Mutational analysis of a minibinder against a Clp protease subunit

The target is the ATP-dependent Clp protease proteolytic subunit from Actinidiaceae.

Target sequence: MYLYEAIYSRGIIFLSGEIKAELANMLVGLMIYFGLKNPTDDNDMFMFISSPGGSIRHGTAIFDTMQTVTPRVHTVGLGLVASMAALILSGGEPTSRVALPHTRIMIHQPICTYMELFYNENLMQWNEMQKLRRQVVKMYMAKTGQVRRIVIKDLERDYFMSAIEAKNYGTFGIVDSVGSWQ

Starting minibinder sequence: SKEELMKLLKDADDILEEFREKYGDDFDDYYQMGEILLNIARSEDAKKKLEIIREAVEKGKTIEEIKELYEKLQ

All structures and effects on binding described here are predicted by computation, and none has been measured experimentally.

The first mutant carries L38D in helix 2 of the binder, where Leu38 rests against the target's Phe14, Phe48, Ser50 and Leu78. Relative to the starting design, which serves as the baseline, the result is a large predicted loss. No reliable binding mode emerges, probably because burying a carboxylate on this largely hydrophobic patch strips it of water without compensation.

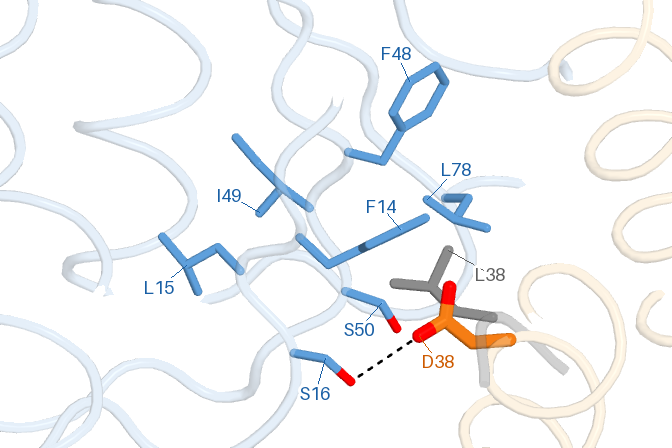
L38D beside target Phe14, Phe48, Ser50 and Leu78, with the old side chain in gray, the new one in orange and target residues in blue. Dashes in these pictures mark polar contacts in a single prediction; the text counts only contacts that most of the models share.

K2S/L9F/D13R/D14A alters helix 1. In the baseline, Lys2 meets target Phe46 and Trp181, Leu9 meets target Phe48, and Asp14 grazes target His102, while Asp13 touches target Leu100 and His102 and hydrogen-bonds to the latter's backbone. The calculation strongly disfavors this mutant and cannot place it with confidence. Losing the Asp13 bond may contribute, but no single mutation can be blamed.

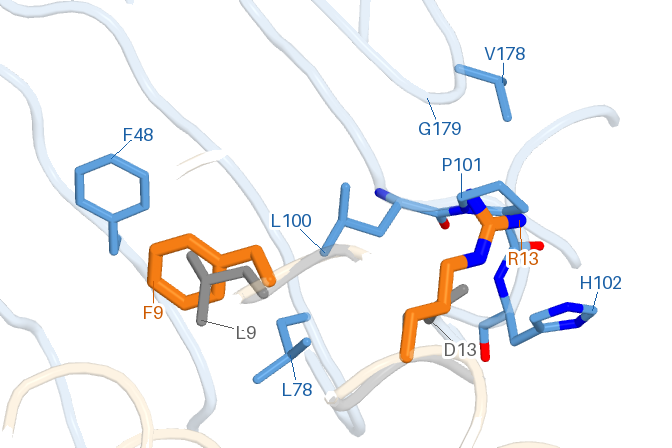
D13R and L9F laid onto the baseline pose, near target Phe48, Leu100 and His102.

G34T adds a side chain in helix 2, where Gly34 only skims target Ser50, Leu78 and Gly79. The modelled interaction gets much weaker. Thr34 makes only marginal contacts, while binder Leu16, Tyr31 and Leu38 separate from target Gly79, Leu80 and Phe48, respectively. This suggests that glycine permits a close approach which threonine obstructs.

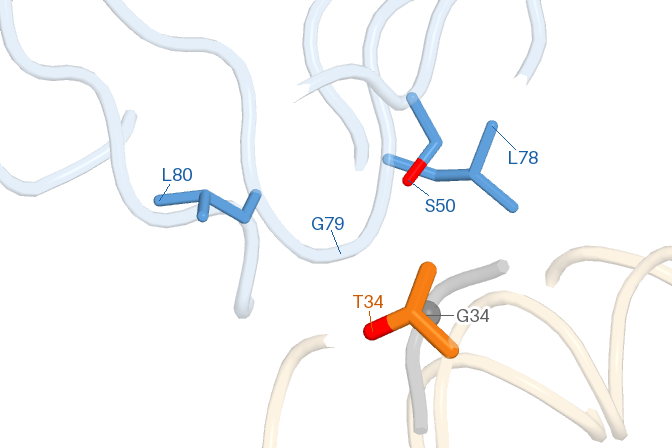
G34T with target Ser50, Leu78, Gly79 and Leu80.

M6L replaces a helix 1 methionine that lies against target Val76 and Trp181. The mutant is predicted to bind far more weakly. Leu6 contacts target Phe48 instead, and binder Lys2 also loses Trp181, although binder Leu5 gains target Ile12. The longer, unbranched methionine seems to reach a surface that leucine cannot.

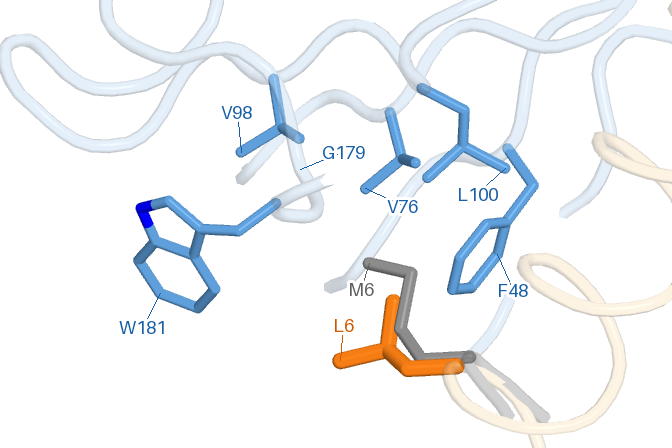
M6L with target Phe48, Val76 and Trp181.

L9M/F27I/Y30H/R42Q spans helices 1 and 2. Leu9 touches target Phe48, Phe27 covers target Pro52, Leu80, Ala82 and Phe160, and Arg42 meets target Phe14. Tyr30 lies against target Gly79 and Arg104 and hydrogen-bonds to the backbone of target His102. The combination gives a predicted gain and becomes the baseline.

Met9, His30 and Gln42 keep their predecessors' partners, including the hydrogen bond, while Ile27 sits against target Leu80, Arg104 and Phe160. Elsewhere, binder Leu5 gains target Ile12, and binder Ala12 and Leu16 settle onto target Leu78, with Leu16 leaving Gly79. A better seating of helix 1 may explain the gain, though it cannot be assigned to one mutation.

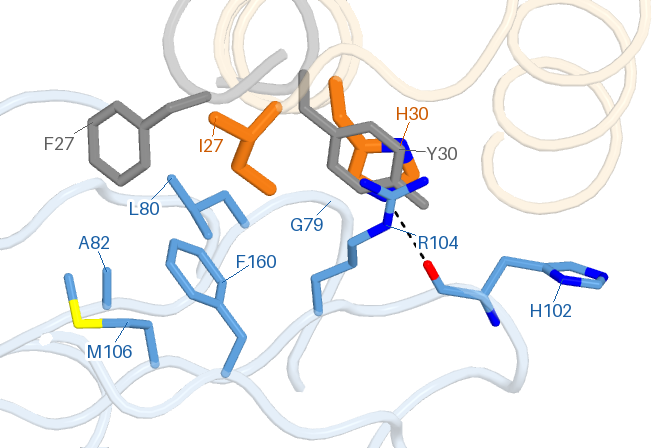
F27I and Y30H with target Gly79, Leu80, His102, Arg104 and Phe160.

L38M changes the leucine that now contacts target Phe14, Ser16, Phe48, Ile49, Ser50 and Leu78. Predicted binding is about the same, and the baseline keeps leucine. Met38 covers nearly the same surface, so a flexible hydrophobic residue of similar size appears to be an adequate substitute.

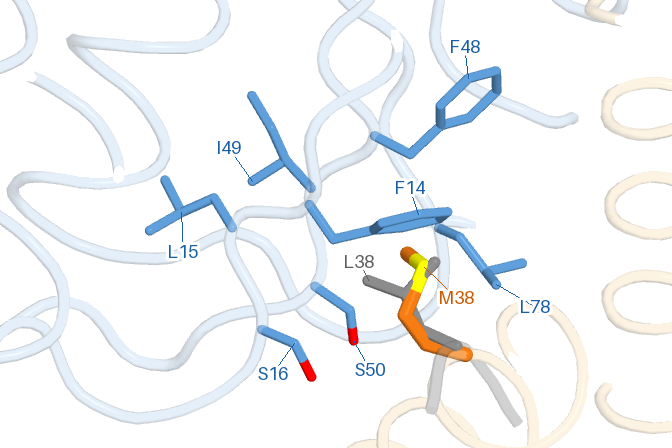
L38M with target Phe14, Phe48, Ile49, Ser50 and Leu78.

In S1R/K10R/R20Q/I27T, the only firmly engaged residue replaced is Ile27, which contacts target Leu80, Arg104 and Phe160. The terminal Ser1 brushes target Ile12. In helix 1, Lys10 brushes target Leu100, Gly179 and Ser180, and Arg20 has no consistent partner. The mutant is disfavored by the calculation. Arg10 gains a hydrogen bond to the backbone of target Gly179, but Thr27 loses Arg104, and binder Leu5 and Leu16 lose target Phe14 and Leu78, respectively. Poorer hydrophobic coverage at position 27 is a plausible cause, although it is not tested alone.

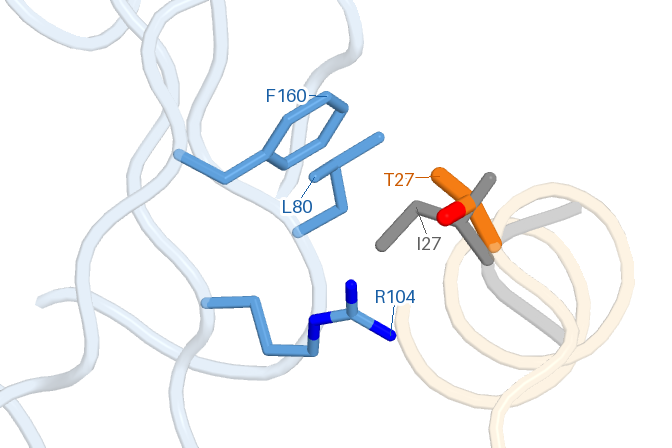
I27T with target Leu80, Arg104 and Phe160.

L16S puts a small polar residue in helix 1, where Leu16 leans on target Leu78. A large predicted loss follows. Ser16 only grazes target Gly79, and binder Leu5, Ala12 and Ile27 also lose contacts, despite some gains at binder Met9 and His30. The leucine probably both shields Leu78 and steadies the helix on the target.

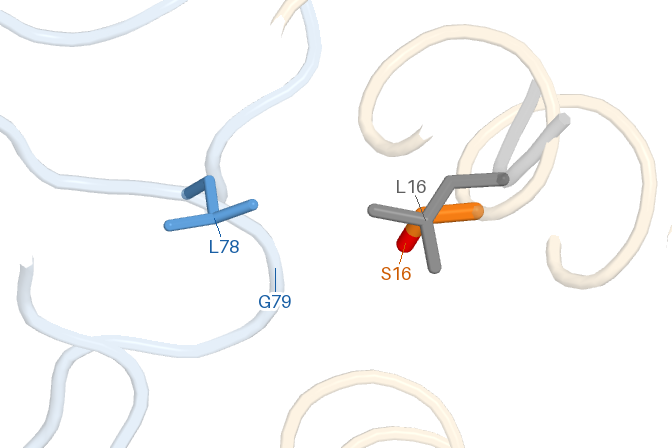
L16S with target Leu78 and Gly79.

D13L/E17D/I27K/L38D alters both interface helices. Asp13 touches target Leu78 and Leu100 and bonds to the backbone of target His102, a residue that binder Glu17 also contacts. Ile27 lies on target Leu80, Arg104 and Phe160, and Leu38 on the patch around target Phe14 and Phe48. The mutant is heavily disfavored by the calculation, with no dependable pose. L38D had this effect alone in the starting design and may suffice here, though a lysine near Arg104 could add repulsion.

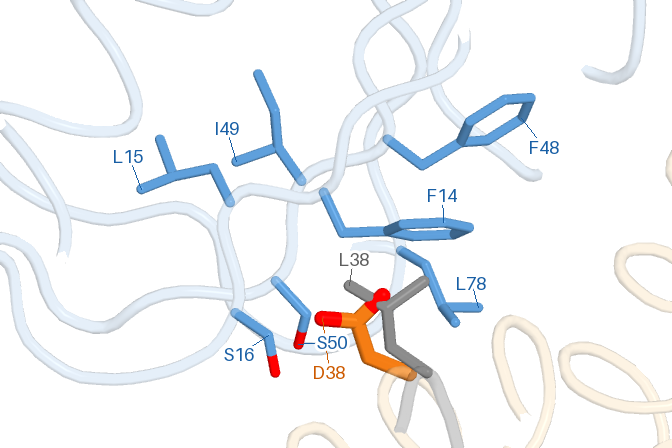
L38D from this mutant laid onto the baseline pose, with target Phe14, Phe48 and Leu78.

H30F exchanges one ring for another in helix 2, where His30 contacts target Gly79 and Arg104 and hydrogen-bonds to the backbone of target His102. Binding is predicted to be much weaker. Phe30 still touches Gly79 and Arg104, but the hydrogen bond is gone. Since both tyrosine and histidine supply that bond, the polar group on the ring is probably what matters.

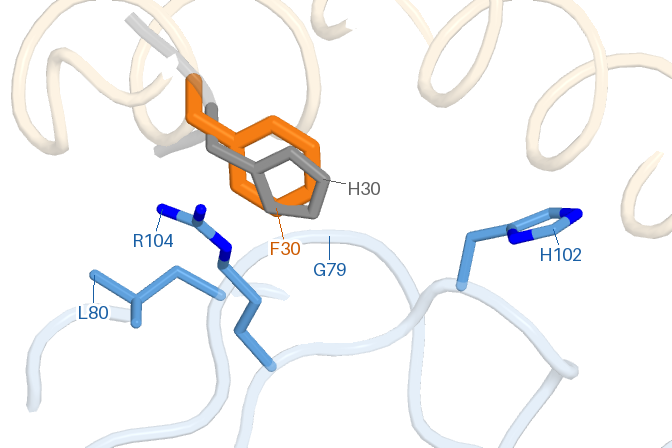
H30F with target Gly79, His102 and Arg104.

G34L places leucine at the glycine that lightly touches target Ser50, Leu78 and Gly79. The modelled interaction weakens greatly. Leu34 does engage Ser50 and Leu78, and binder Asp14 and Tyr31 find new contacts, but binder Ala12 and Leu16 come off Leu78 and binder Leu5 leaves target Phe14. As with threonine, added bulk seems to shift the binder out of its close fit.

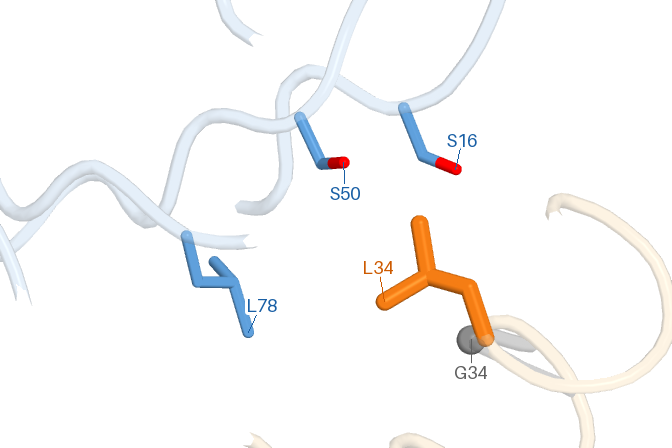
G34L with target Ser16, Ser50 and Leu78, the old binder laid onto the new pose.

L38K introduces a positive charge where Leu38 covers target Phe14, Phe48 and their neighbors. The predicted loss is large, and the binder has no well-defined placement. Together with L38D, this suggests that the patch rejects charge of either sign.

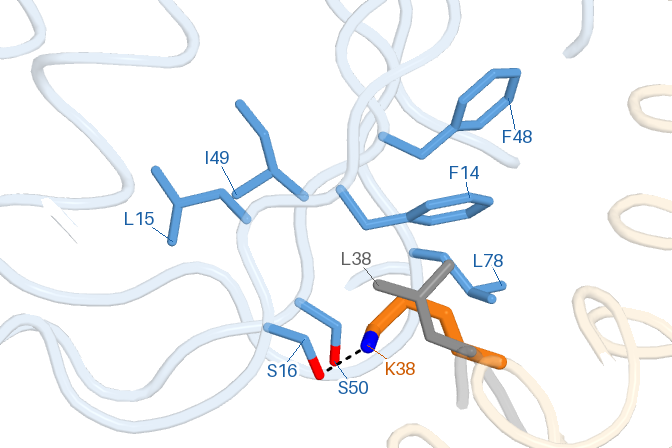
L38K with target Phe14, Phe48, Ser50 and Leu78.

L16V shortens the helix 1 side chain that contacts target Leu78. This mutant is predicted to bind more weakly. Val16 touches target Gly79 instead, and binder His30 loses its bond to the backbone of target His102, while binder Arg20 gains one there. The penalty is milder than with serine, consistent with valine retaining hydrophobic character but lacking leucine's reach.

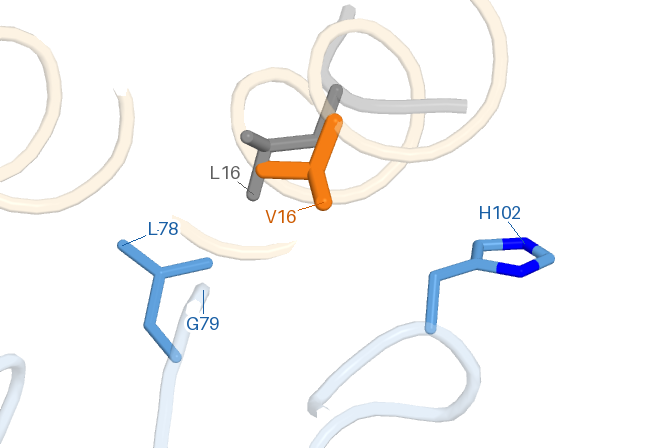
L16V with target Leu78, Gly79 and His102.

D13H/E17P/H30L/L38F replaces Asp13, Glu17 and His30, which all engage target His102, along with Leu38 over target Phe14 and Phe48. The calculation strongly disfavors the combination and finds no convincing complex. Lost hydrogen bonds, a proline within helix 1 and crowding at position 38 are all possible causes that this mutant cannot separate.

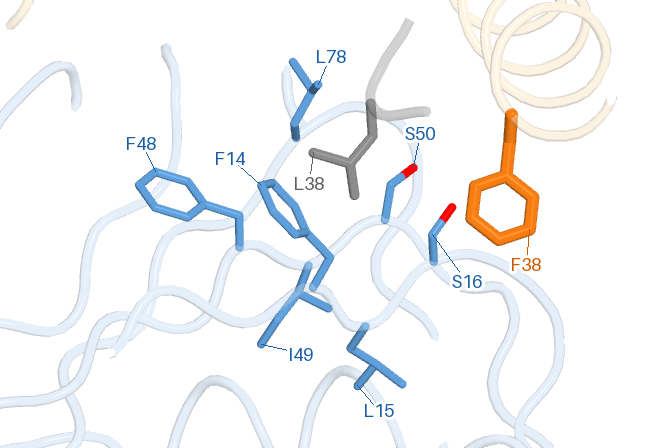
L38F laid onto the baseline pose, with target Phe14, Phe48 and Leu78.

E17D/H30N/L38Q/Q42M changes Glu17 and His30, both partners of target His102, and Leu38 and Gln42, both partners of target Phe14. The outcome is a large predicted loss, and the binding mode becomes uncertain. A polar glutamine on the hydrophobic patch is a likely contributor, given the other results at position 38, but the accompanying mutations may also matter.

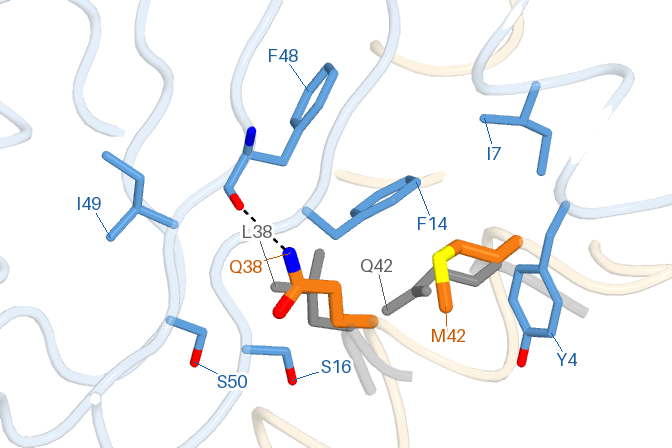
L38Q and Q42M with target Tyr4, Ile7, Phe14 and Phe48.

K2A/E35L/N39A/E44A replaces polar side chains with nonpolar ones. Lys2 touches target Phe46 and Trp181, and the loop residue Glu44 touches target Leu3. In helix 2, Glu35 contacts target Gly17 and bonds through its own backbone to target Ser50, while Asn39 hydrogen-bonds to target Ser16. The modelled interaction is essentially unchanged, and the mutations are not carried forward. Ala2 keeps Phe46 and Leu35 rests on Ser50, whereas Ala39 and Ala44 have no stable partners. The original side chains appear dispensable, unless gains and losses cancel.

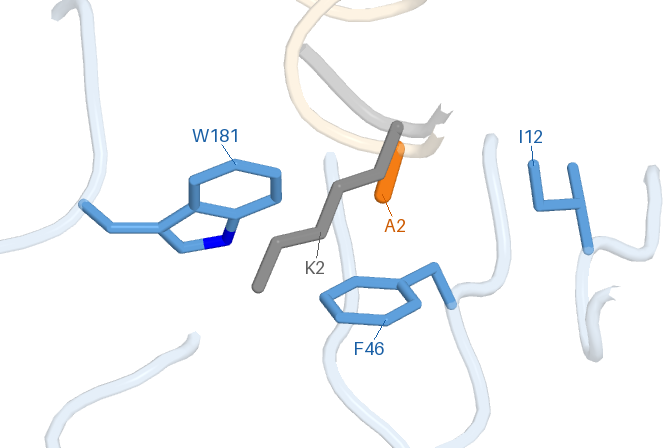
K2A with target Ile12, Phe46 and Trp181.

L5M alters a helix 1 leucine seated against target Ile12, Phe14 and Phe48. The mutant is predicted to bind more tightly and becomes the baseline. Met5 has the same partners, so the contacts alone do not explain the gain. Its flexible chain may simply fit the aromatic rings better.

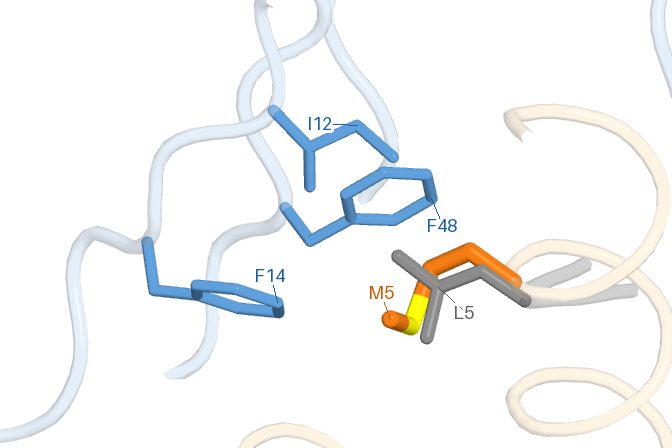
L5M with target Ile12, Phe14 and Phe48.

E35L, now on its own, replaces the helix 2 glutamate beside target Gly17. The calculation shows no clear preference, so Glu35 stays. Leu35 contacts target Ser16, and binder Leu38 loses target Ile49. The charge at position 35 apparently contributes little.

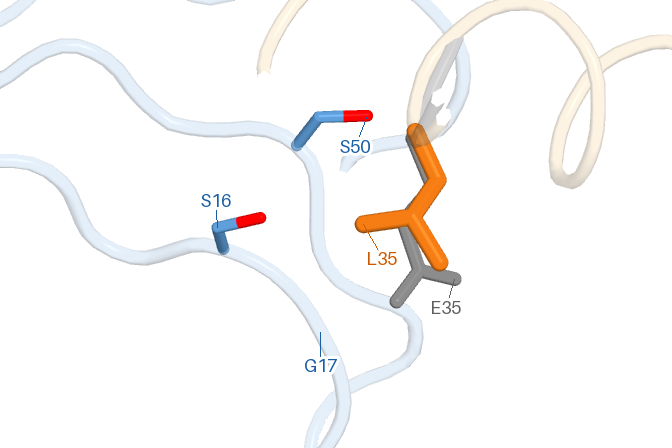
E35L with target Ser16, Gly17 and Ser50.

The best design overall is L5M/L9M/F27I/Y30H/R42Q, which has a confidently modelled interface and is predicted to bind more tightly than the starting design.

Final sequence: SKEEMMKLMKDADDILEEFREKYGDDIDDHYQMGEILLNIAQSEDAKKKLEIIREAVEKGKTIEEIKELYEKLQ

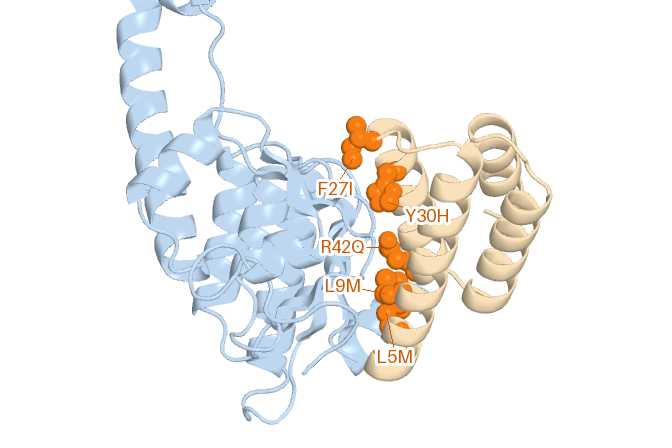
The final complex, with the target in pale blue, the binder in pale orange and the side chains that differ from the start as orange spheres.

Taken together, the predictions favor a binder that lays two helices across the target's hydrophobic strand surface around Phe14, Phe48 and Leu78. Binder position 38 calls for leucine or methionine. In helix 1, methionine is preferred to leucine both at position 5, over target Ile12, Phe14 and Phe48, and at position 6, against target Val76 and Trp181. Position 16 does better with leucine, which reaches target Leu78, than with valine or serine. In helix 2, glycine is favored at position 34, apparently because it leaves room for a close approach.

The polar contact with the best support is the hydrogen bond from binder position 30 to the backbone of target His102, which histidine or tyrosine can provide. Binder Asp13 bonds to the same residue's backbone and binder Ile27 covers target Leu80 and Phe160. Both seem worth keeping, as do binder Met9 and Gln42, although the evidence for all four comes only from combined mutations. Position 35 looks tolerant, as perhaps do positions 2, 39 and 44. The predictions argue against a charge at position 38, added bulk at 34, a shorter side chain at 6 or 16, and a ring at 30 that cannot form the hydrogen bond.